# A Nanobody for a DUF2945 Domain, Round by Round

Our target is a DUF2945 domain-containing protein from Streptomyces, and our binder is a nanobody.

Target sequence: MAGKDKHARGDGVSWKSHGRTVNGTVKRKITERGRVAGRTVDASAEEPQYEVESDASGRSAVHRPEALRRRRRST

Starting nanobody: EVQLVESGGGLVQTGDSLRLSCAASGSIRSNPDVAWFRQAPGKQRELVARVFDSDLLTYADFAKVRFTISRDTAKQTVYLQMSSLRPEDTAVYYCAVDQFPRKYWGQGTQVTVSS

Computed backbone of the complex, before any changes:
């Protein structure tokens, strides 16, 4: 399943930032090299990364799919 | 540039409903991502709800039952309908527009819920 969409736009996820767990939401899949959230992101269709947004601060970050853990959503 | 104006805040009683509006003007695309955040005194800001350009909606757990986000594209306005308000909903509510690569924030509208 590598390279397939492991996360979808709107998914609740968590990740580590400066040793803390941050909860957020997936904003988009990144499949090409470019500037995202103030940094150069070296992504491709084979090795995609994800822009995520903190549910607390509203700030964006970019992470590989393996760095994101799916959060259970309430129904 | 984009300007956002929140409105609809005020002082209400527990159990009341309130509708917040976020009106966008300027160089706005037809269907940007929009979110509501809130910040209570002494607390960290937190997401309330998002509407994506695909019209997908996501909500924080506390908002899922009582709040509804909606969009009127013709008016470039996003709404937050809040029902069954509680004192813990007291906060400044902010609208944010994510129009990649830029994000814009409104100045906020105060909602105060008395017991």
């Amino acid at each position: 399943m590598a390279g397939k969409d492991k996360h979808a736009r709107g998914d609740g996820v968590s990740w580590k930032s400066h040793g803390r767990t941050v909860n957020g939401t997936v904003k988009r899949k990144i499949t090409e090299r470019g500037r995202v959230a103030g940094r150069t992101v070296d992504a491709s269709a084979e090795e995609p990364q994800y822009e995520v947004e903190s549910d607390a601060s509203g700030r964006s970050a970019v992470h590989r799919p393996e760095a994101l853990r799916r959060r259970r959503r309430s129904t | 540039e984009v300007q956002l104006v929140e409105s609809g805040g005020g002082l209400v009683q527990t159990g009341d409903s309130l509708r917040l509006s976020c009106a966008a003007s300027g160089s706005i695309r037809s269907n940007p991502d929009v979110a509501w955040f809130r910040q209570a005194p002494g607390k960290q800001r937190e997401l309330v709800a998002r509407v994506f350009d695909s019209d997908l909606l996501t909500y924080a757990d506390f908002a899922k039952v009582r709040f509804t986000i909606s969009r009127d594209t013709a008016k470039q306005t996003v709404y937050l309908q809040m029902s069954s308000l509680r004192p813990e909903d007291t906060a400044v509510y902010y609208c944010a527009v994510d129009q990649f690569p830029r994000k814009y924030w409104g100045q906020g509208t105060q909602v105060t819920v008395s017991s």

Everything I say here about structure or binding comes from computation, not from the bench, so please hear each outcome as a prediction. Residues are numbered straight along each chain, not by an antibody scheme.

## Round 1: S54D + D55G + F100Y

We begin with three replacements in the nanobody: S54D and D55G in CDR2, and F100Y in CDR3. Relative to the starting design, our first template, S54D + D55G + F100Y is predicted to strengthen the association with the target.

Binder S54 has no steady contact beforehand, whereas D54 forms a salt bridge with target R9. Binder position 55 touches nothing steadily before or after. At 100, the phenylalanine packs on target R28. The tyrosine keeps that packing, adds V36, and its side chain hydrogen-bonds to the backbone of R35. One contact goes: binder D33 gives up its salt bridge with R9 but keeps the one with K27. A likely reason for the gain is the new acid facing a basic residue, together with a ring that now carries a polar group, though the round can't separate them. All three replacements go into the template.

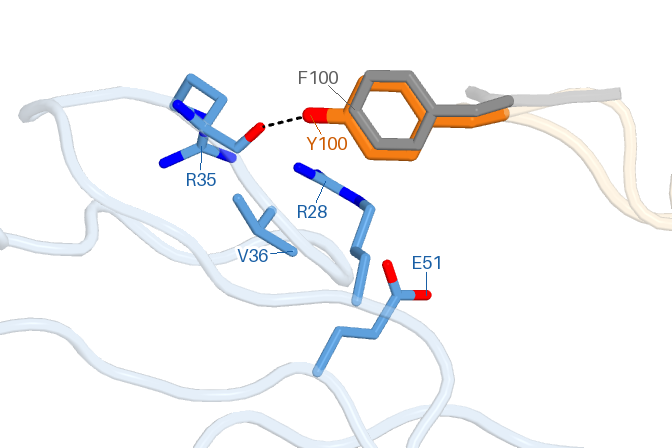
Close-up of F100Y, old side chain gray and new one orange, with target residues R28, R35, V36 and E51 in blue. The close-ups each come from a single predicted structure, whose polar contacts are dashed; a bond that most other predictions lack is treated as absent in the text.

## Round 2: R50S + Y100D

Next come R50S in CDR2 and Y100D in CDR3. The interaction between the target and the R50S + Y100D variant is predicted to suffer badly.

In the template, binder R50 is a busy residue. It packs on and hydrogen-bonds to target T25, and it forms salt bridges with E53 and D55, all while sitting near the like-charged K27. Y100 has the R28, V36 and R35 contacts we have just seen. For the variant, the model settles on no reliable placement, so we can't read off new contacts. My inference is that serine, short and uncharged, cannot replace arginine's pairing with two target acids. The loss at 100 may matter too. The template stays as it was.

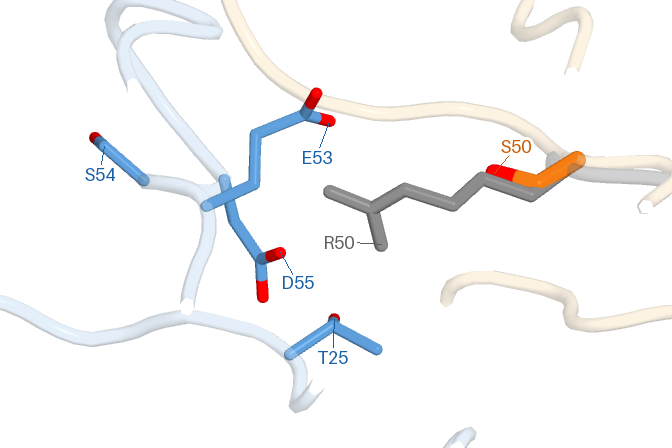
Close-up of R50S, laid onto the earlier design's pose, with target residues T25, E53, S54 and D55.

## Round 3: D33L + R50P + D98N

This round changes D33L in CDR1, R50P in CDR2 and D98N in CDR3. What D33L + R50P + D98N does, basically, is reduce predicted binding by a wide margin.

Before the change, binder D33 and D98 both form salt bridges with target K27, and D98 does so despite lying near the acids E51 and E53. R50 holds T25, E53 and D55. Again the variant has no dependable modelled position. Leucine and asparagine carry no charge, so K27 probably loses both of its acidic partners, while proline removes the arginine's charge as well. Which loss costs most, we can't tell. None of these replacements is kept.

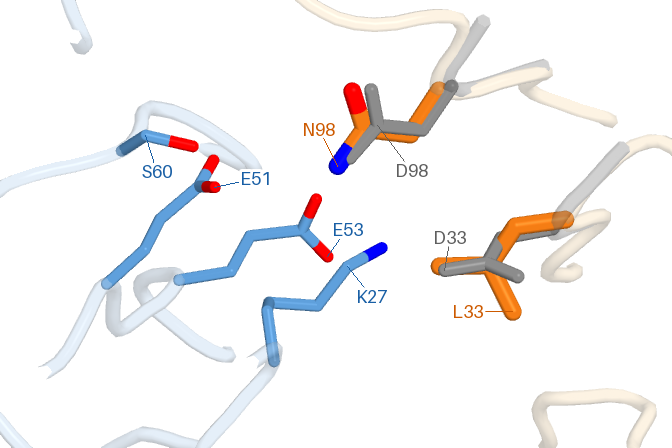
Close-up of D98N and D33L, laid onto the earlier design's pose, with target residues K27, E51, E53 and S60.

## Round 4: Q99N + Y100K

Now two neighbors in CDR3, Q99N and Y100K. Relative to the template, Q99N + Y100K is predicted to strengthen the association with the target.

Binder position 99 has no steady contact in either version. At 100, the tyrosine's contacts with R28, V36 and the R35 backbone disappear, and the lysine forms a salt bridge with target E51 instead. It does so with two like charges nearby, K27 and R28. Elsewhere, D33 now also packs on K27, and K103 comes close to K27 while R50 moves out of its range. The plainest inference is that pairing with E51 outweighs the crowding of positive charge. Both replacements are carried forward.

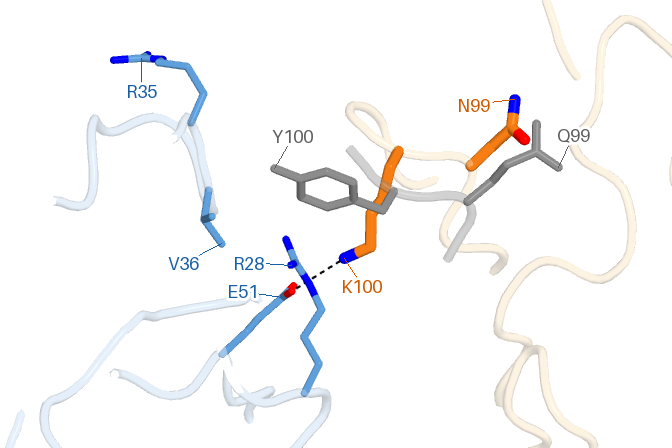
Close-up of Y100K and Q99N, with target residues R28, R35, V36 and E51.

## Round 5: F52W + D53Y + K103Q

Here we have F52W and D53Y in CDR2, with K103Q in CDR3. The interaction between the target and the F52W + D53Y + K103Q variant is predicted to suffer badly.

Position 52 looks much the same on paper: tryptophan packs on target R9, G10 and K27, just as phenylalanine does. At 53, the aspartate's salt bridge with R9 gives way to a glancing contact from tyrosine. At 103, the lysine has a salt bridge with E53 and hydrogen bonds to S60 and the G58 backbone. Glutamine keeps only a hydrogen bond to E53 and some packing on G58. Framework residues F37 and Q44 also lose their packing. Two charged pairs vanish together, which probably accounts for much of the drop. The template does not change.

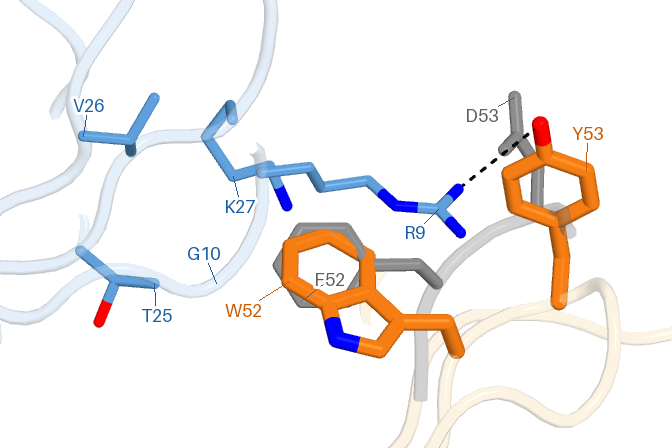
Close-up of F52W and D53Y, with target residues R9, G10, T25, V26 and K27.

## Round 6: R29P + N99S + K100Y

The replacements are R29P in CDR1, and N99S and K100Y in CDR3. What R29P + N99S + K100Y does, basically, is reduce predicted binding sharply.

Binder positions 29 and 99 have no steady target contact before or after. The visible change is at 100, where the lysine's salt bridge with E51 is replaced by a hydrogen bond from the tyrosine side chain to the R35 backbone. Losing the charge that pairs with E51 is a reasonable explanation, and it agrees with Round 4, but the other two replacements could contribute in ways the contacts don't show. We return to the template.

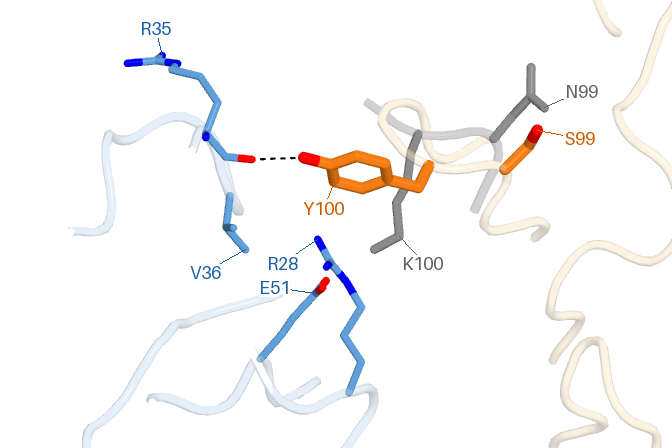
Close-up of K100Y and N99S, with target residues R28, R35, V36 and E51.

## Round 7: L56Y + D98L

We now try L56Y in CDR2 and D98L in CDR3. Relative to the template, L56Y + D98L is predicted to weaken the association with the target by a large margin.

Binder L56 packs on target R9, and D98 forms its salt bridge with K27. The variant can't be placed with any confidence, so its own contacts stay unknown. At 98, leucine offers no charge to K27, which is the likelier problem. Whether the bulkier tyrosine at 56 also hurts is an open question. Neither replacement is kept.

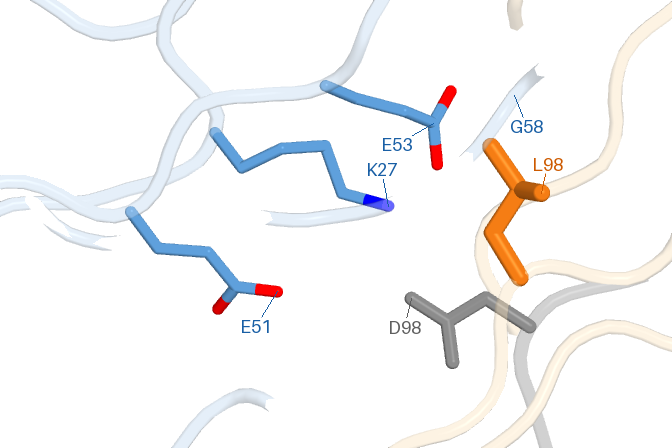
Close-up of D98L, laid onto the earlier design's pose, with target residues K27, E51, E53 and G58.

## Round 8: D54W + L56D + K103E

Three more: D54W and L56D in CDR2, and K103E in CDR3. The interaction between the target and the D54W + L56D + K103E variant is predicted to suffer badly.

In the template, D54 pairs with target R9, L56 packs on that same arginine, and K103 pairs with E53 while hydrogen-bonding to S60 and the G58 backbone. The model gives no trustworthy position for the new side chains. Still, K103E swaps a base for an acid opposite target E53, so attraction would be expected to turn into repulsion. That is probably part of the story, alongside the lost acid at 54. The template stands.

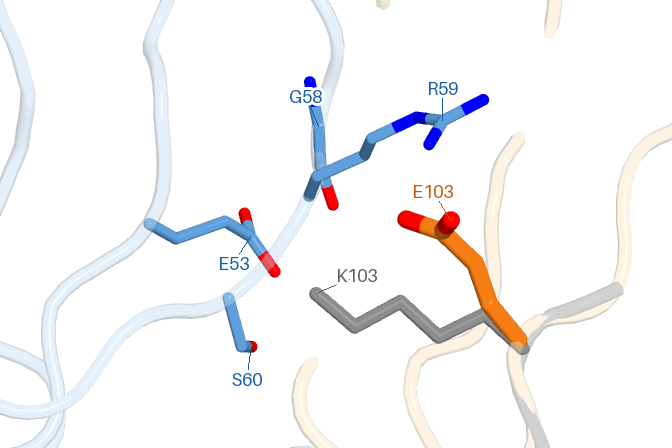
Close-up of K103E, laid onto the earlier design's pose, with target residues E53, G58, R59 and S60.

## Round 9: R50Q + K100H

This time it's R50Q in CDR2 and K100H in CDR3. What R50Q + K100H does, basically, is cut predicted binding heavily.

Arginine at binder position 50 holds T25, E53 and D55, while glutamine is left with one hydrogen bond to K27. At 100, histidine exchanges the salt bridge with E51 for a hydrogen bond to R28. D33 also stops packing on K27. Both new residues do find polar partners, so the inference is that a hydrogen bond doesn't make up for a lost charged pair here. The template is unchanged.

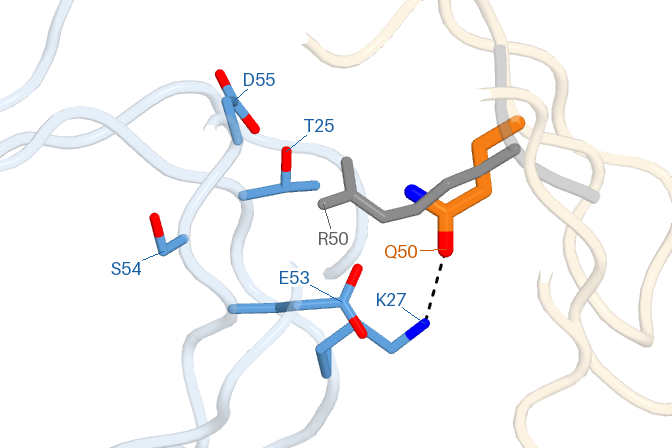
Close-up of R50Q, with target residues T25, K27, E53, S54 and D55.

## Round 10: T58N + R102K

The pair is T58N in CDR2 and R102K in CDR3. Relative to the template, T58N + R102K is predicted to weaken the association with the target, plainly though not drastically.

Binder T58 packs on target G10, and N58 instead uses its side chain to hydrogen-bond to the G10 backbone. Position 102 has no steady contact either way. Further off, D61 gains a hydrogen bond to S74, but R50 loses its salt bridge with target D55 and again sits near K27. That weakened arginine may explain the result better than anything at 58 itself. Neither replacement is kept.

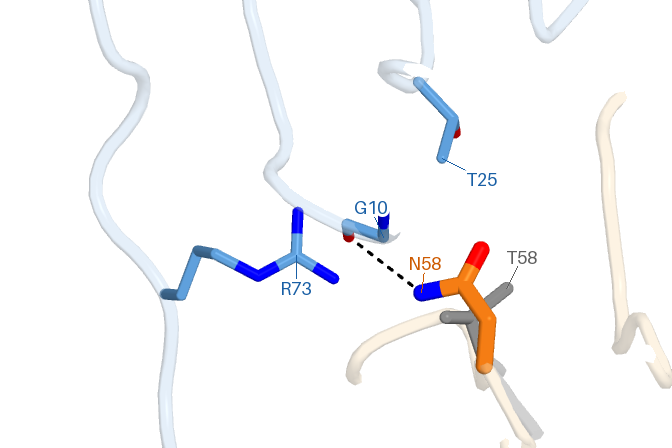
Close-up of T58N, with target residues G10, T25 and R73.

## Round 11: D53G + D54Y + L56F

All three replacements are in CDR2: D53G, D54Y and L56F. The interaction between the target and the D53G + D54Y + L56F variant is predicted to suffer badly.

These template residues share one partner. D53 and D54 both form salt bridges with target R9, and L56 packs on it. No reliable pose emerges for the variant. Glycine and tyrosine leave R9 without either acid, and that is the simplest reading. The part played by phenylalanine at 56 can't be separated out. We keep the template.

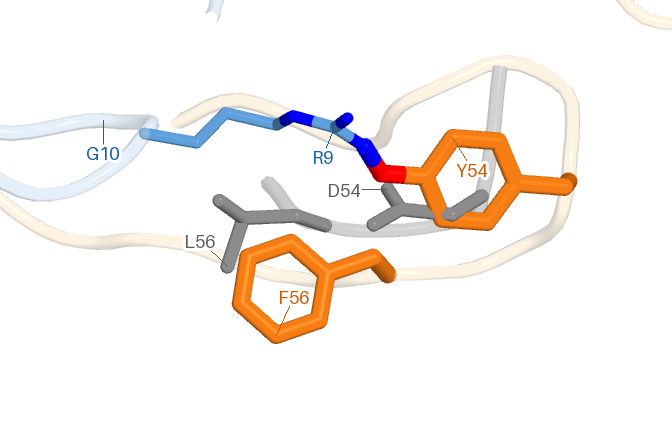
Close-up of L56F and D54Y, with target residues R9 and G10.

## Round 12: L57T + K100R

Now L57T in CDR2 and K100R in CDR3. What L57T + K100R does, basically, is boost predicted binding.

Binder position 57 has no steady contact before or after. At 100, arginine keeps the lysine's salt bridge with E51, still close to K27 and R28, and also packs on R28. The larger side chain plausibly adds contact without giving up the charge, although a silent contribution from L57T can't be excluded. Both replacements enter the template.

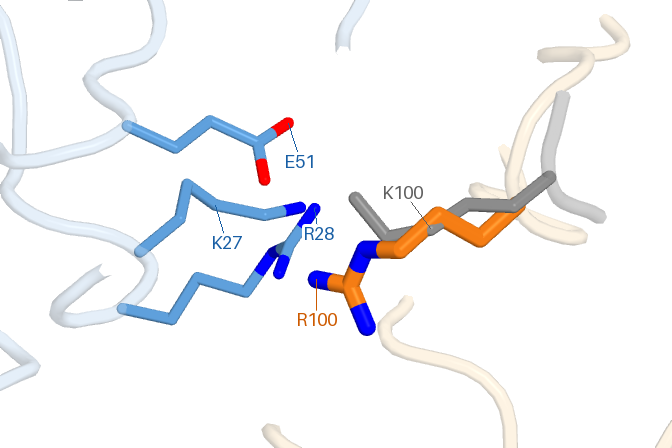
Close-up of K100R, with target residues K27, R28 and E51.

## Round 13: I28V + R29P + N99S

We move to I28V and R29P in CDR1, with N99S in CDR3. Relative to the template, I28V + R29P + N99S is predicted to weaken the association with the target, by a plain margin.

None of the three positions has a steady target contact, old or new. The one listed change is a gain, a salt bridge between binder D61 and target R72. The contacts therefore don't explain this result, and I won't force a reason. The template holds.

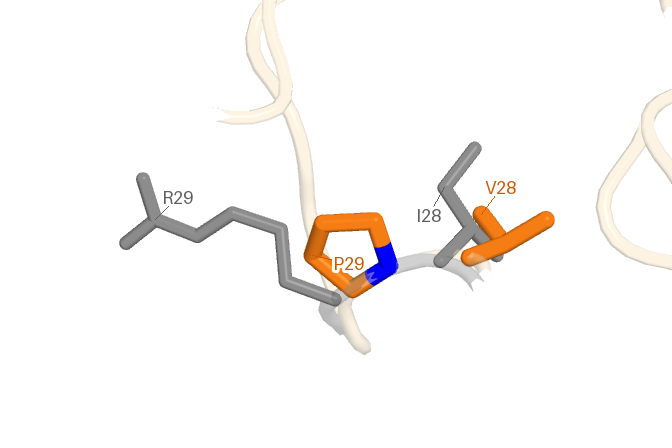
Close-up of I28V and R29P, with no target residue close enough to be drawn.

## Round 14: R50K + D54E + R100K

Here every replacement keeps its charge: R50K and D54E in CDR2, R100K in CDR3. The interaction between the target and the R50K + D54E + R100K variant is nonetheless predicted to suffer badly.

The template's R50 holds T25, E53 and D55, D54 pairs with R9, and R100 pairs with E51 while packing on R28. The variant's placement is too uncertain to interpret. Since the charges are all preserved, the size and shape of the side chains presumably matter too. The template remains.

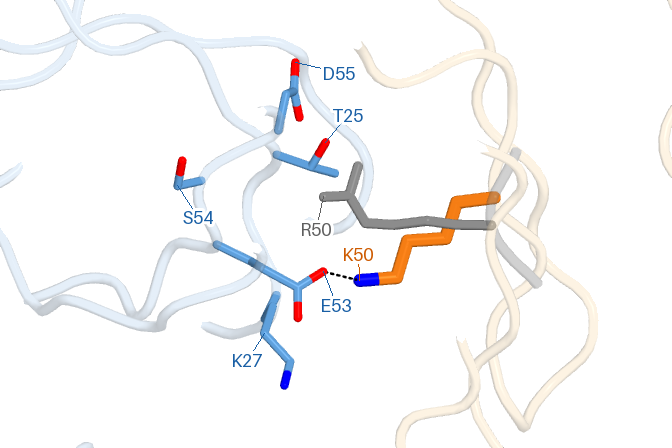
Close-up of R50K, with target residues T25, K27, E53, S54 and D55.

## Round 15: D53E + D54E + R100Q

Next are D53E and D54E in CDR2, plus R100Q in CDR3. What D53E + D54E + R100Q does, basically, is reduce predicted binding by a large amount.

E54 keeps the salt bridge with target R9, but E53 makes only slight contact there. Q100 likewise just grazes R28 and E51. D33 regains a salt bridge with R9, yet D33 and F52 both lose packing on K27. Glutamine's missing charge opposite E51 is a likely contributor. No replacement is adopted.

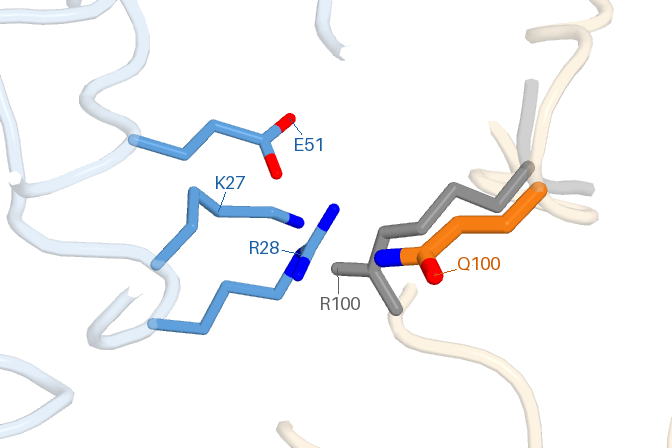
Close-up of R100Q, with target residues K27, R28 and E51.

## Round 16: F52L + L56S

Both replacements sit in CDR2: F52L and L56S. Relative to the template, F52L + L56S is predicted to weaken the association with the target severely.

Binder F52 packs on R9, G10 and K27, while leucine loses G10. L56 packs on R9, and serine hardly reaches it. T58 also loses its packing on G10, although framework W105 gains some on G58. Two smaller side chains probably leave this patch less well covered. The template is unchanged.

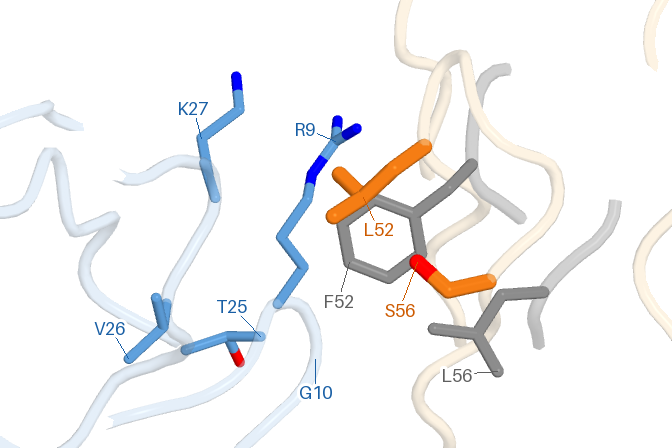
Close-up of F52L and L56S, with target residues R9, G10, T25, V26 and K27.

## The design we end with

The overall best is the Round 12 design, carrying S54D, D55G, L57T, Q99N and F100R relative to the start. It is predicted to bind far better than the starting nanobody, with moderate confidence in its modelled interface.

Final nanobody: EVQLVESGGGLVQTGDSLRLSCAASGSIRSNPDVAWFRQAPGKQRELVARVFDDGLTTYADFAKVRFTISRDTAKQTVYLQMSSLRPEDTAVYYCAVDNRPRKYWGQGTQVTVSS

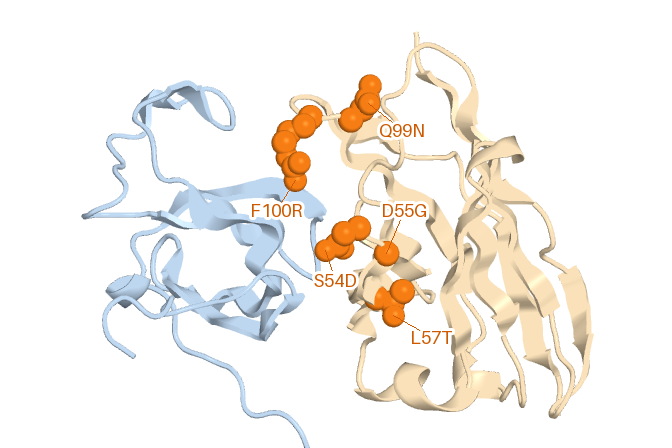
The whole final complex, target pale blue and binder pale orange, with side chains that differ from the start as orange spheres.

## What this target wants from a binder

The predictions favor matching charge to charge. Target R9 and K27 call for acids: aspartate at binder positions 53 and 54 for R9, and at 33 and 98 for K27. Target E51, E53 and D55 call for bases: arginine at 100 for E51, arginine at 50 for E53 and D55, and lysine at 103 for E53.

Position 100 has the clearest history. Lysine and then arginine arrive in improved designs, while aspartate, histidine, glutamine and a return to tyrosine all appear in much weaker ones. At 50, serine, proline, glutamine and even lysine accompany large losses, so arginine looks worth keeping. Around the charges, F52 and L56 cover R9, and no substitute tried at either position appears in a better design.

What to avoid, then, is neutralizing or reversing these charged residues, and assuming that a same-charge swap is safe. Be careful, too, with positions that seem silent, because Round 13 loses ground without touching a visible contact. Replacements always came in groups, so these are lessons about likely contributors, not proven individual effects.